Scientist: A glycine on one target helix leaves a gap among the bulky side chains of this site. The target is the MRG domain of Candida albicans chromatin modification-related protein EAF3: ILSRLNLNFPPELKHILVNDWEYITKDRKLVSLPSQYPINQILQDYKTYRTKQLTSNSDQLSILIEILTGLEIYFNKSLSLILLYKYEHLQYLNFLKQNIINPQQDILQSNIYGVEHLLRLIISFPGLLSTTTMDGISLSVLISELESLCRFIGDRLQLYQNNYEFTSPQYDSLAR

The starting minibinder is: MISSLFKYKFDKNDPSLSESFKEYLEEVKKELKESGDDSISAKIFLSFIEVLIELLKKELEKN

This is the structural model for those sequences.
Amino acid sequence: ILSRLNLNFPPELKHILVNDWEYITKDRKLVSLPSQYPINQILQDYKTYRTKQLTSNSDQLSILIEILTGLEIYFNKSLSLILLYKYEHLQYLNFLKQNIINPQQDILQSNIYGVEHLLRLIISFPGLLSTTTMDGISLSVLISELESLCRFIGDRLQLYQNNYEFTSPQYDSLAR
Amino acid sequence: MISSLFKYKFDKNDPSLSESFKEYLEEVKKELKESGDDSISAKIFLSFIEVLIELLKKELEKN
């Protein structure tokens, strides 16, 4: 039921997500935020990398921009609704209260959260796409680009991965 | 095309902003379909619009 569409998600990234789940739901840790390498920077790094491969093909470049921009917009809208574990919601609310996430000043979730949260979106995305009316050719193009993005991230995990930290007793008491 | 959506302000618990954004997305979807643009870029944009609309529908129904 999960993936009518296959995305070849690299095993090393699956290990990251298993550890991510375990740190947050079992060990009561949180990722350190703001990330030193937030999602908007990761996507910009990938755009620069892919633009060099695409050279002067304006159609492929336009497609790339739509995919990466759409992914970032969807991340920003969906994070608090479907991408956070229960233990993380207080951290998110605190960042809103402290104006660290501040949409009026264009400081969005993708400026704060990093690779782990991006990967949560990407692994769930084939299921989301199965509810759209996209034709097979366009779908294949989108899935292929997401797979390329995953390989790019996988090659750079040491740069992008964030540390997890234990929380204070006050945080733990309120977040449970 | 899709970059214009970054200008919509986000508020995590304000349903009026979610309703307004959903209405805007429905209008964009209608305009895109009426334009007749069937390029791969346009189809991908439409797909993101569709998943965003579904996300907002579910959020608004819970409220």
């Amino acid at each position: 039921i999960l993936s009518r569409l296959n995305l070849n998600f690299p095993p090393e990234l699956k290990h990251i997500l298993v550890n991510d789940w375990e740190y947050i739901t079992k060990d009561r840790k949180l990722v350190s935020l703001p990330s030193q390498y937030p999602i908007n920077q990761i996507l910009q790094d990938y755009k620069t990398y892919r633009t060099k491969q695409l050279t002067s093909n304006s159609d492929q470049l336009s497609i790339l921009i739509e995919i990466l921009t759409g992914l970032e917009i969807y991340f920003n809208k969906s994070l608090s609704l479907i991408l956070l574990y229960k233990y993380e919601h207080l951290q998110y609310l605190n960042f809103l209260k402290q104006n660290i996430i501040n949409p009026q000043q264009d400081i969005l979730q993708s400026n704060i959260y990093g690779v782990e949260h991006l990967l949560r979106l990407i692994i769930s995305f084939p299921g989301l796409l199965s509810t759209t009316t996209m034709d097979g050719i366009s779908l294949s193009v989108l899935i292929s680009e997401l797979e390329s993005l995953c390989r790019f991230i996988g090659d750079r995990l040491q740069l992008y991965q964030n540390n997890y930290e234990f929380t204070s007793p006050q945080y733990d008491s309120l977040a449970r | 095309m899709i970059s214009s959506l970054f200008k919509y302000k986000f508020d995590k618990n304000d349903p009026s902003l979610s309703e307004s954004f959903k209405e805007y997305l429905e209008e964009v979807k209608k305009e895109l379909k009426e334009s007749g643009d069937d390029s791969i870029s346009a189809k991908i944009f439409l797909s993101f619009i569709e998943v965003l609309i579904e996300l907002l529908k579910k959020e608004l129904e819970k409220n």

How do they meet?

Colleague: That glycine is target G70. F48, on the binder's third helix, lies against it and target I67, L71 and F125. The third helix supplies most of the interface, with the first helix alongside. All structures and binding verdicts here come from computation, not experiment.

Scientist: Does I2M, in the first helix, make a better or a worse binder?

Colleague: Neither; it is predicted to stay comparable. Methionine covers the same target residues as isoleucine, E66, T69, G70 and I73, and adds a backbone hydrogen bond to E66 without evident benefit. The starting design remains the running best.

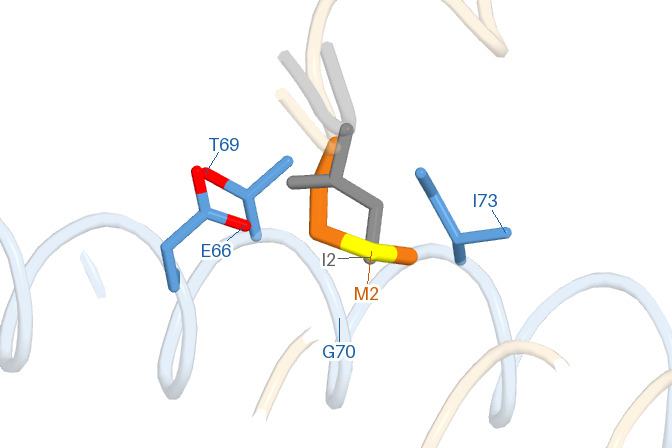
Binder I2M, old side chain gray and new orange, with target E66, T69, G70 and I73 in blue. In every panel, a dashed line is a polar contact in that particular model; the text goes by what most predictions agree on, which may be fewer bonds.

Scientist: Quick check on F6S, in the same helix: gain, loss, or wash?

Colleague: A slight predicted gain. Serine keeps target I73 but gives up the ring's contacts with T69 and E72, while binder I44 picks up target M134. Those changes don't clearly explain the improvement. This mutant becomes the running best.

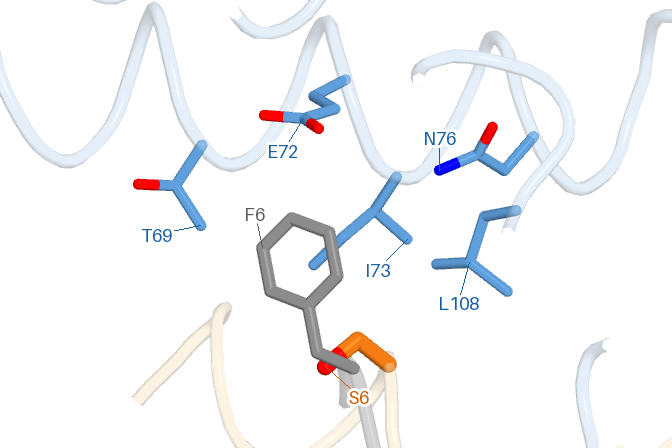
Binder F6S beside target T69, E72 and I73.

Scientist: Is S41T, in the third helix, tolerated without loss of affinity?

Colleague: Yes, predicted affinity is about unchanged. Serine's hydrogen bond to target S62 gives way to threonine resting against E66, plausibly an even trade. The running best keeps serine.

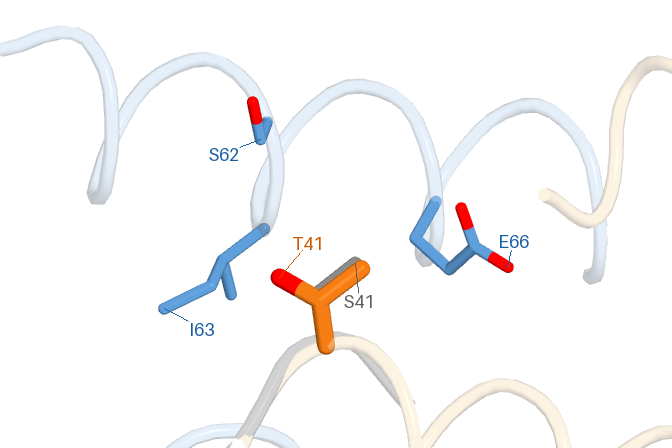
Binder S41T near target S62, I63 and E66.

Scientist: Can I order Y8W, K9I and F45Y together without losing binding?

Colleague: No, binding is expected to drop. In the binder's loop, W8 loses tyrosine's backbone hydrogen bond to target K77. I9 settles against target I73, N76 and K77, whereas lysine only grazes P103, Q104 and D106. On the third helix, Y45 retains little of phenylalanine's contact with target E66. No single substitution can be blamed, and none is kept.

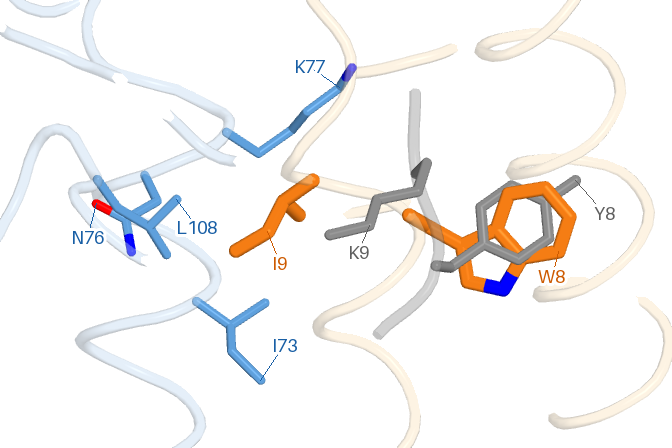
Binder K9I and Y8W near target I73, N76 and K77, with the old binder laid onto the new pose.

Scientist: Does combining I2H, K9H and K12N hurt binding?

Colleague: No, modelled binding is essentially unchanged. H2 hydrogen-bonds to target E66 but lets go of G70 and I73. In the loop, H9 leans on target P103, and N12 loses lysine's contact with target S80. Gains and losses may cancel, and the running best stands.

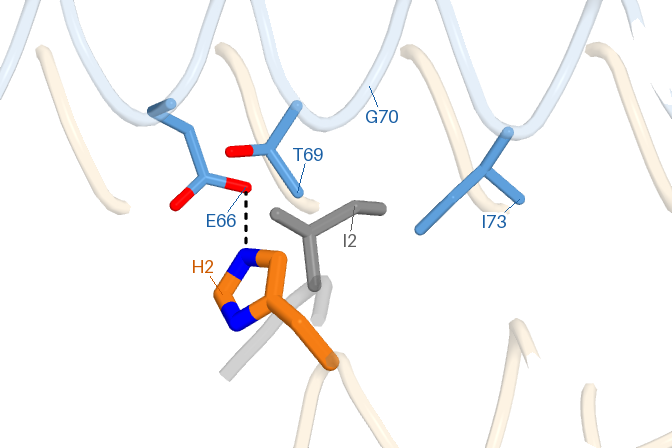
Binder I2H with target E66, T69, G70 and I73.

Scientist: How do I2M, S41K and S47I together affect recognition of the target?

Colleague: Predicted recognition improves, and all three enter the running best. On the third helix, I47 meets target S138 and L139, where serine meets M134. K41 keeps the hydrogen bond to target S62 and lies along S62 and E66, whose charge suits lysine. M2 again adds a backbone hydrogen bond to E66. Since I2M alone is neutral in the starting design, the other substitutions are likelier contributors, but neither is isolated.

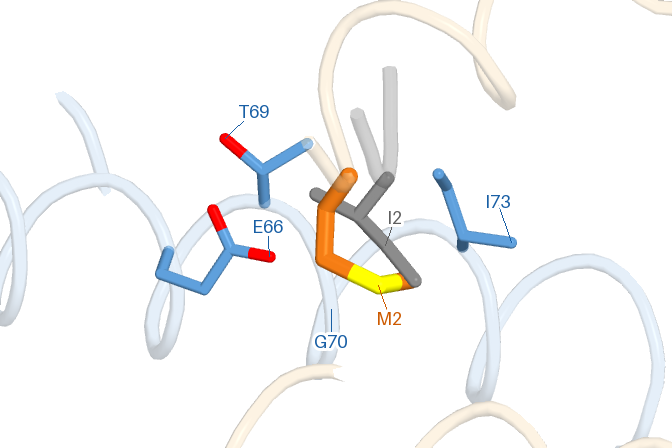
Binder I2M against target E66, T69, G70 and I73.

Scientist: Do F10Y, K12P and E59F make a better or a worse binder?

Colleague: Neither; the mutant is computed to be comparable. Y10 rests on target K77 as phenylalanine does, and P12 reaches target L81 where lysine has no lasting partner. Late in the third helix, F59 keeps L81 and adds target I82. The extra hydrophobic contact brings no net advantage, so none carries forward.

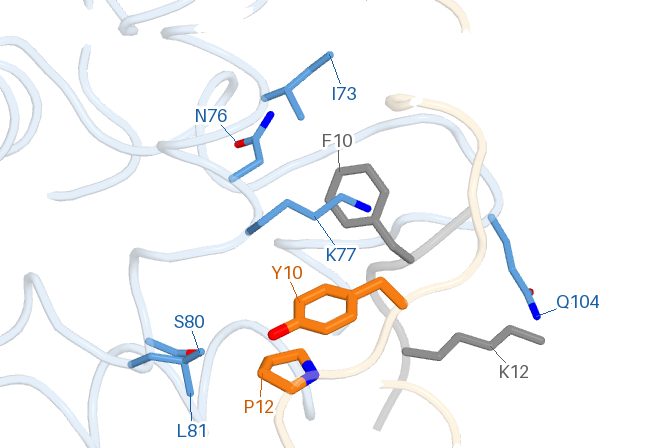
Binder F10Y and K12P near target K77, S80 and L81.

Scientist: F45H, in the third helix: gain, loss, or wash?

Colleague: A predicted wash. Histidine stays against target E66 and adds a hydrogen bond to it, but binder M2 and K41 lose theirs to target E66 and S62, perhaps offsetting it. F45 stays.

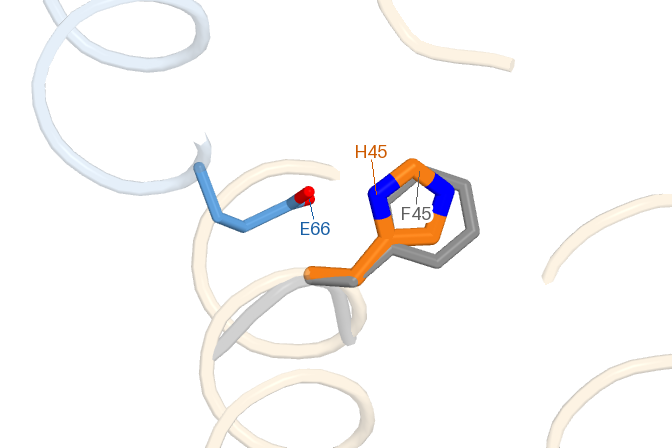
Binder F45H beside target E66.

Scientist: Is L46M, next door, tolerated?

Colleague: Yes, with computed affinity about the same. Neither leucine nor methionine holds a lasting contact with the target here, which probably explains the indifference. The running best keeps L46.

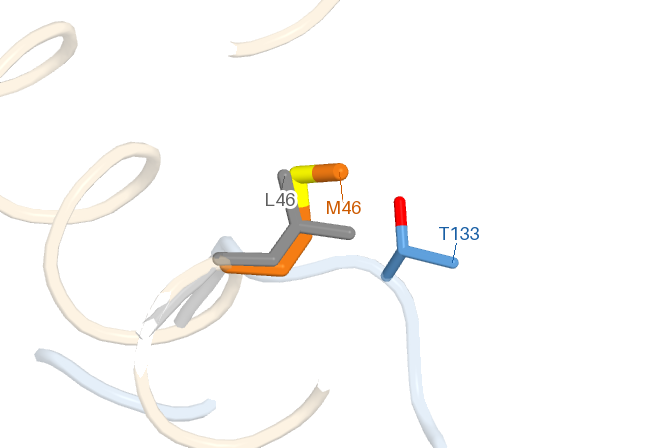
Binder L46M with target T133.

Scientist: Can I order K41D, E50L and L55F, all in the third helix, and keep binding?

Colleague: No, predicted binding drops sharply, and the mutant is set aside. It cannot be placed reliably on the target, so only the old contacts offer clues. D41 would put a negative charge near target E66. L50 cannot make glutamate's side-chain hydrogen bonds to target T133. F55 might crowd leucine's niche among target Y74, K77, S78, L81 and I82. Any of these could be responsible.

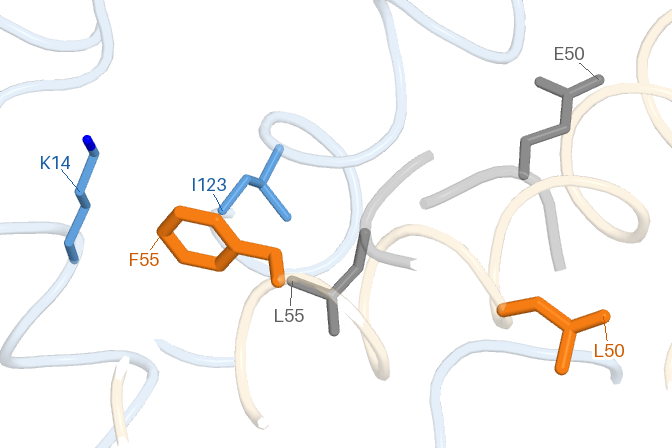
Binder L55F and E50L with target K14 and I123, the old binder laid onto the new pose.

Scientist: Do M2A, L52I and K58T hurt binding?

Colleague: Yes, modelled binding weakens. A2 keeps the backbone hydrogen bond to target E66 but nestles only against T69. On the third helix, I52 retains target Y74 while losing I73 and K77, and position 58 stays unengaged either way. Thinner packing is a plausible cause, though the substitutions can't be separated. The running best is unchanged.

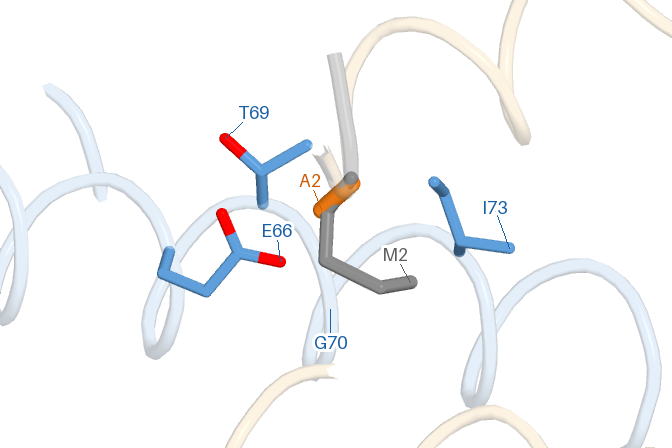
Binder M2A near target E66, T69, G70 and I73.

Scientist: What does S18Y, in the second helix, do to recognition?

Colleague: Predicted recognition looks essentially the same. Serine has no stable partner, and tyrosine merely brushes target L81, apparently too lightly to matter. S18 stays.

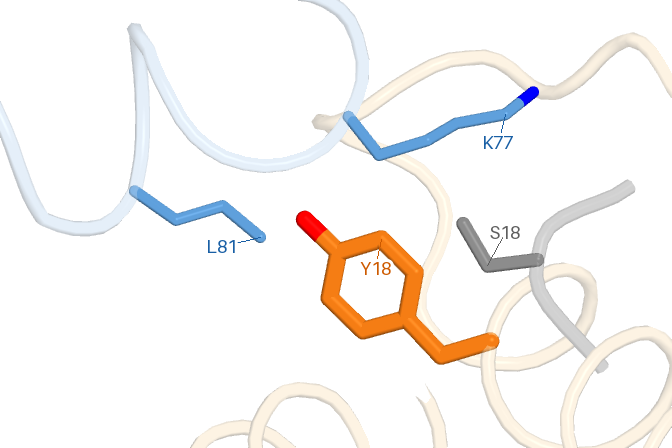
Binder S18Y near target K77 and L81.

Scientist: Does L52W give a better or a worse binder?

Colleague: A far worse one, by prediction. Tryptophan keeps target I73 and K77 but loses Y74, and binder L55 loses target K77 and I82. The large ring may keep this end of the helix from seating properly. Leucine stays.

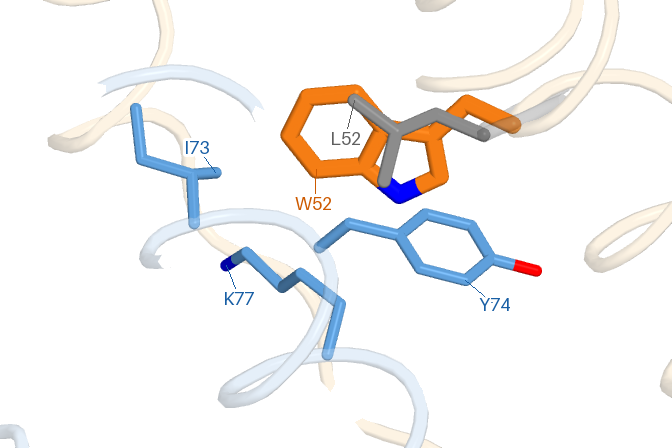
Binder L52W against target I73, Y74 and K77.

Scientist: Quick check on F48T: gain, loss, or wash?

Colleague: A large predicted loss, so F48 stays. Phenylalanine fills a pocket formed by target I67, G70, L71, F125 and L142. The mutant's placement is too uncertain to read contacts from, but a small, polar threonine would presumably leave that hydrophobic space unfilled.

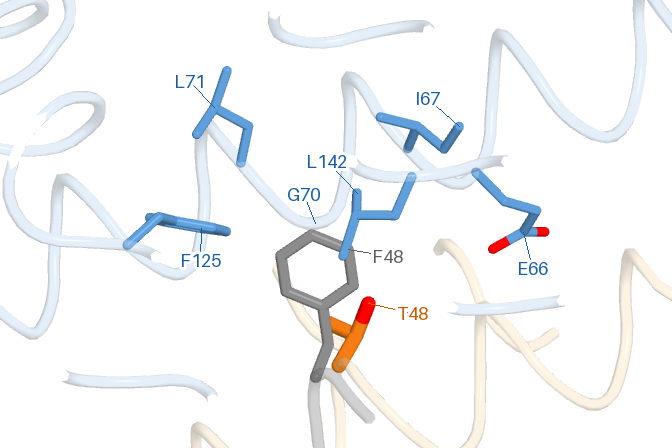
Binder F48T with target I67, G70, L71, F125 and L142.

Scientist: Is E59L tolerated without loss of affinity?

Colleague: Not quite; predicted affinity slips slightly. Leucine touches target L81 just as glutamate does, so that contact doesn't explain it. Elsewhere, binder I44 loses target V141 and binder L52 loses target I73, while the loop gains contacts. The running best keeps E59.

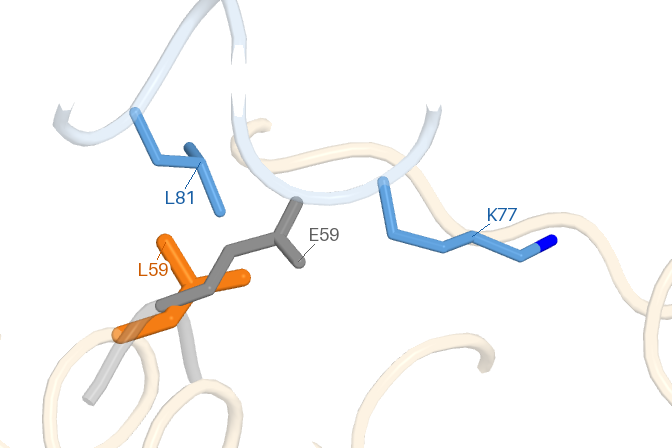
Binder E59L beside target K77 and L81.

Scientist: Can I order M1N without worrying about binding?

Colleague: Yes, binding is expected to hold steady. The binder's first residue loses its backbone hydrogen bond to target E66, while binder L5 and S6 gain backbone hydrogen bonds to target K77. This end seems able to settle in different ways. M1 is retained.

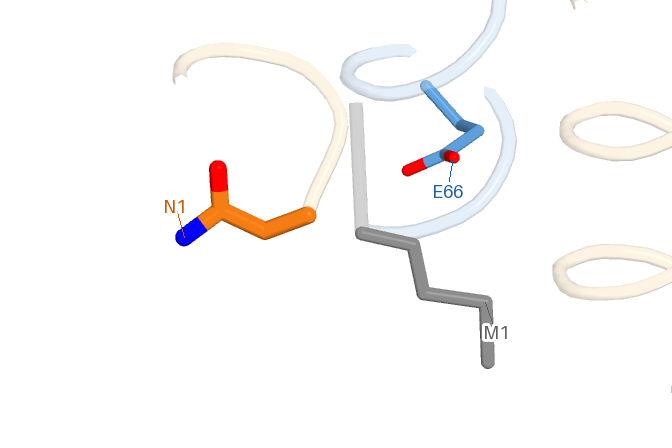
Binder M1N with target E66.

Scientist: Does F48Y hurt binding?

Colleague: Yes, predicted binding suffers badly. Tyrosine occupies the same pocket and hydrogen-bonds to the target backbone at I67 and L71, but loses L142, and binder M2 pulls away from target E66 and T69. Accommodating a hydroxyl there probably costs more than those bonds repay. Together with F48T, this suggests a pocket selective for both size and nonpolar character. Phenylalanine stays.

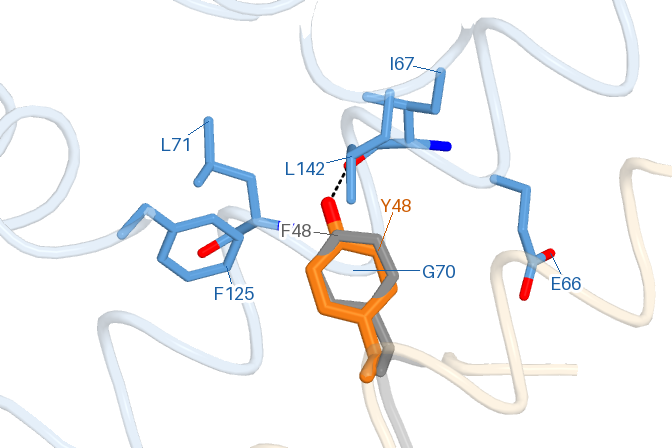
Binder F48Y among target I67, G70, L71, F125 and L142.

Scientist: Help me understand how V51L, in the third helix, affects recognition.

Colleague: Predicted recognition improves slightly. Valine touches only target Y74, whereas leucine also reaches F125, L128, L129 and T132. The longer side chain seems to fill spare room in a largely hydrophobic patch. This mutant becomes the running best.

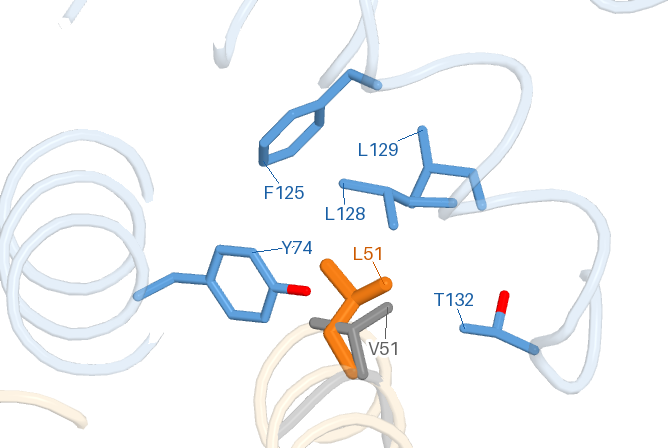
Binder V51L among target Y74, F125, L128, L129 and T132.

Scientist: Which design is best overall?

Colleague: That one, carrying I2M, F6S, S41K, S47I and V51L. It is predicted to bind far better than the start, with a confidently modelled interface. Its sequence is: MMSSLSKYKFDKNDPSLSESFKEYLEEVKKELKESGDDSIKAKIFLIFIELLIELLKKELEKN

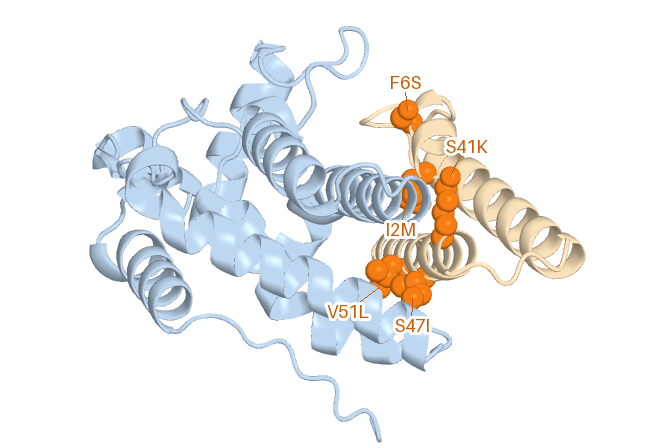
The whole final complex, target pale blue and binder pale orange, with side chains that differ from the start as orange spheres.

Scientist: So what does this target want from a binder?

Colleague: The predictions favor a closely fitted hydrophobic face on the third helix. Its centre is phenylalanine at binder position 48, over target G70. Leucine suits position 51, reaching target F125, L128 and L129, and positions 52 and 55, along target Y74 and K77. Isoleucines at 40, 44 and 47 extend that face toward target I63, I67, L139 and V141.

At the polar edges, the favored design has binder K41 by target S62 and E66, and binder E50 hydrogen-bonded to target T133, though neither residue's contribution is isolated. Binder positions 1, 2, 18, 45 and 46 each accept a single substitution with little predicted effect, and position 6 needs no aromatic ring.

The predictions argue against a small or hydroxyl-bearing residue at 48, tryptophan at 52 and, mildly, leucine at 59. They also disfavor the combinations of K41D, E50L and L55F; of Y8W, K9I and F45Y; and of M2A, L52I and K58T. Added hydrogen bonds are no reliable route to better predicted binding here. What the predictions favor is preserving the nonpolar core and modestly enlarging a side chain where there is room.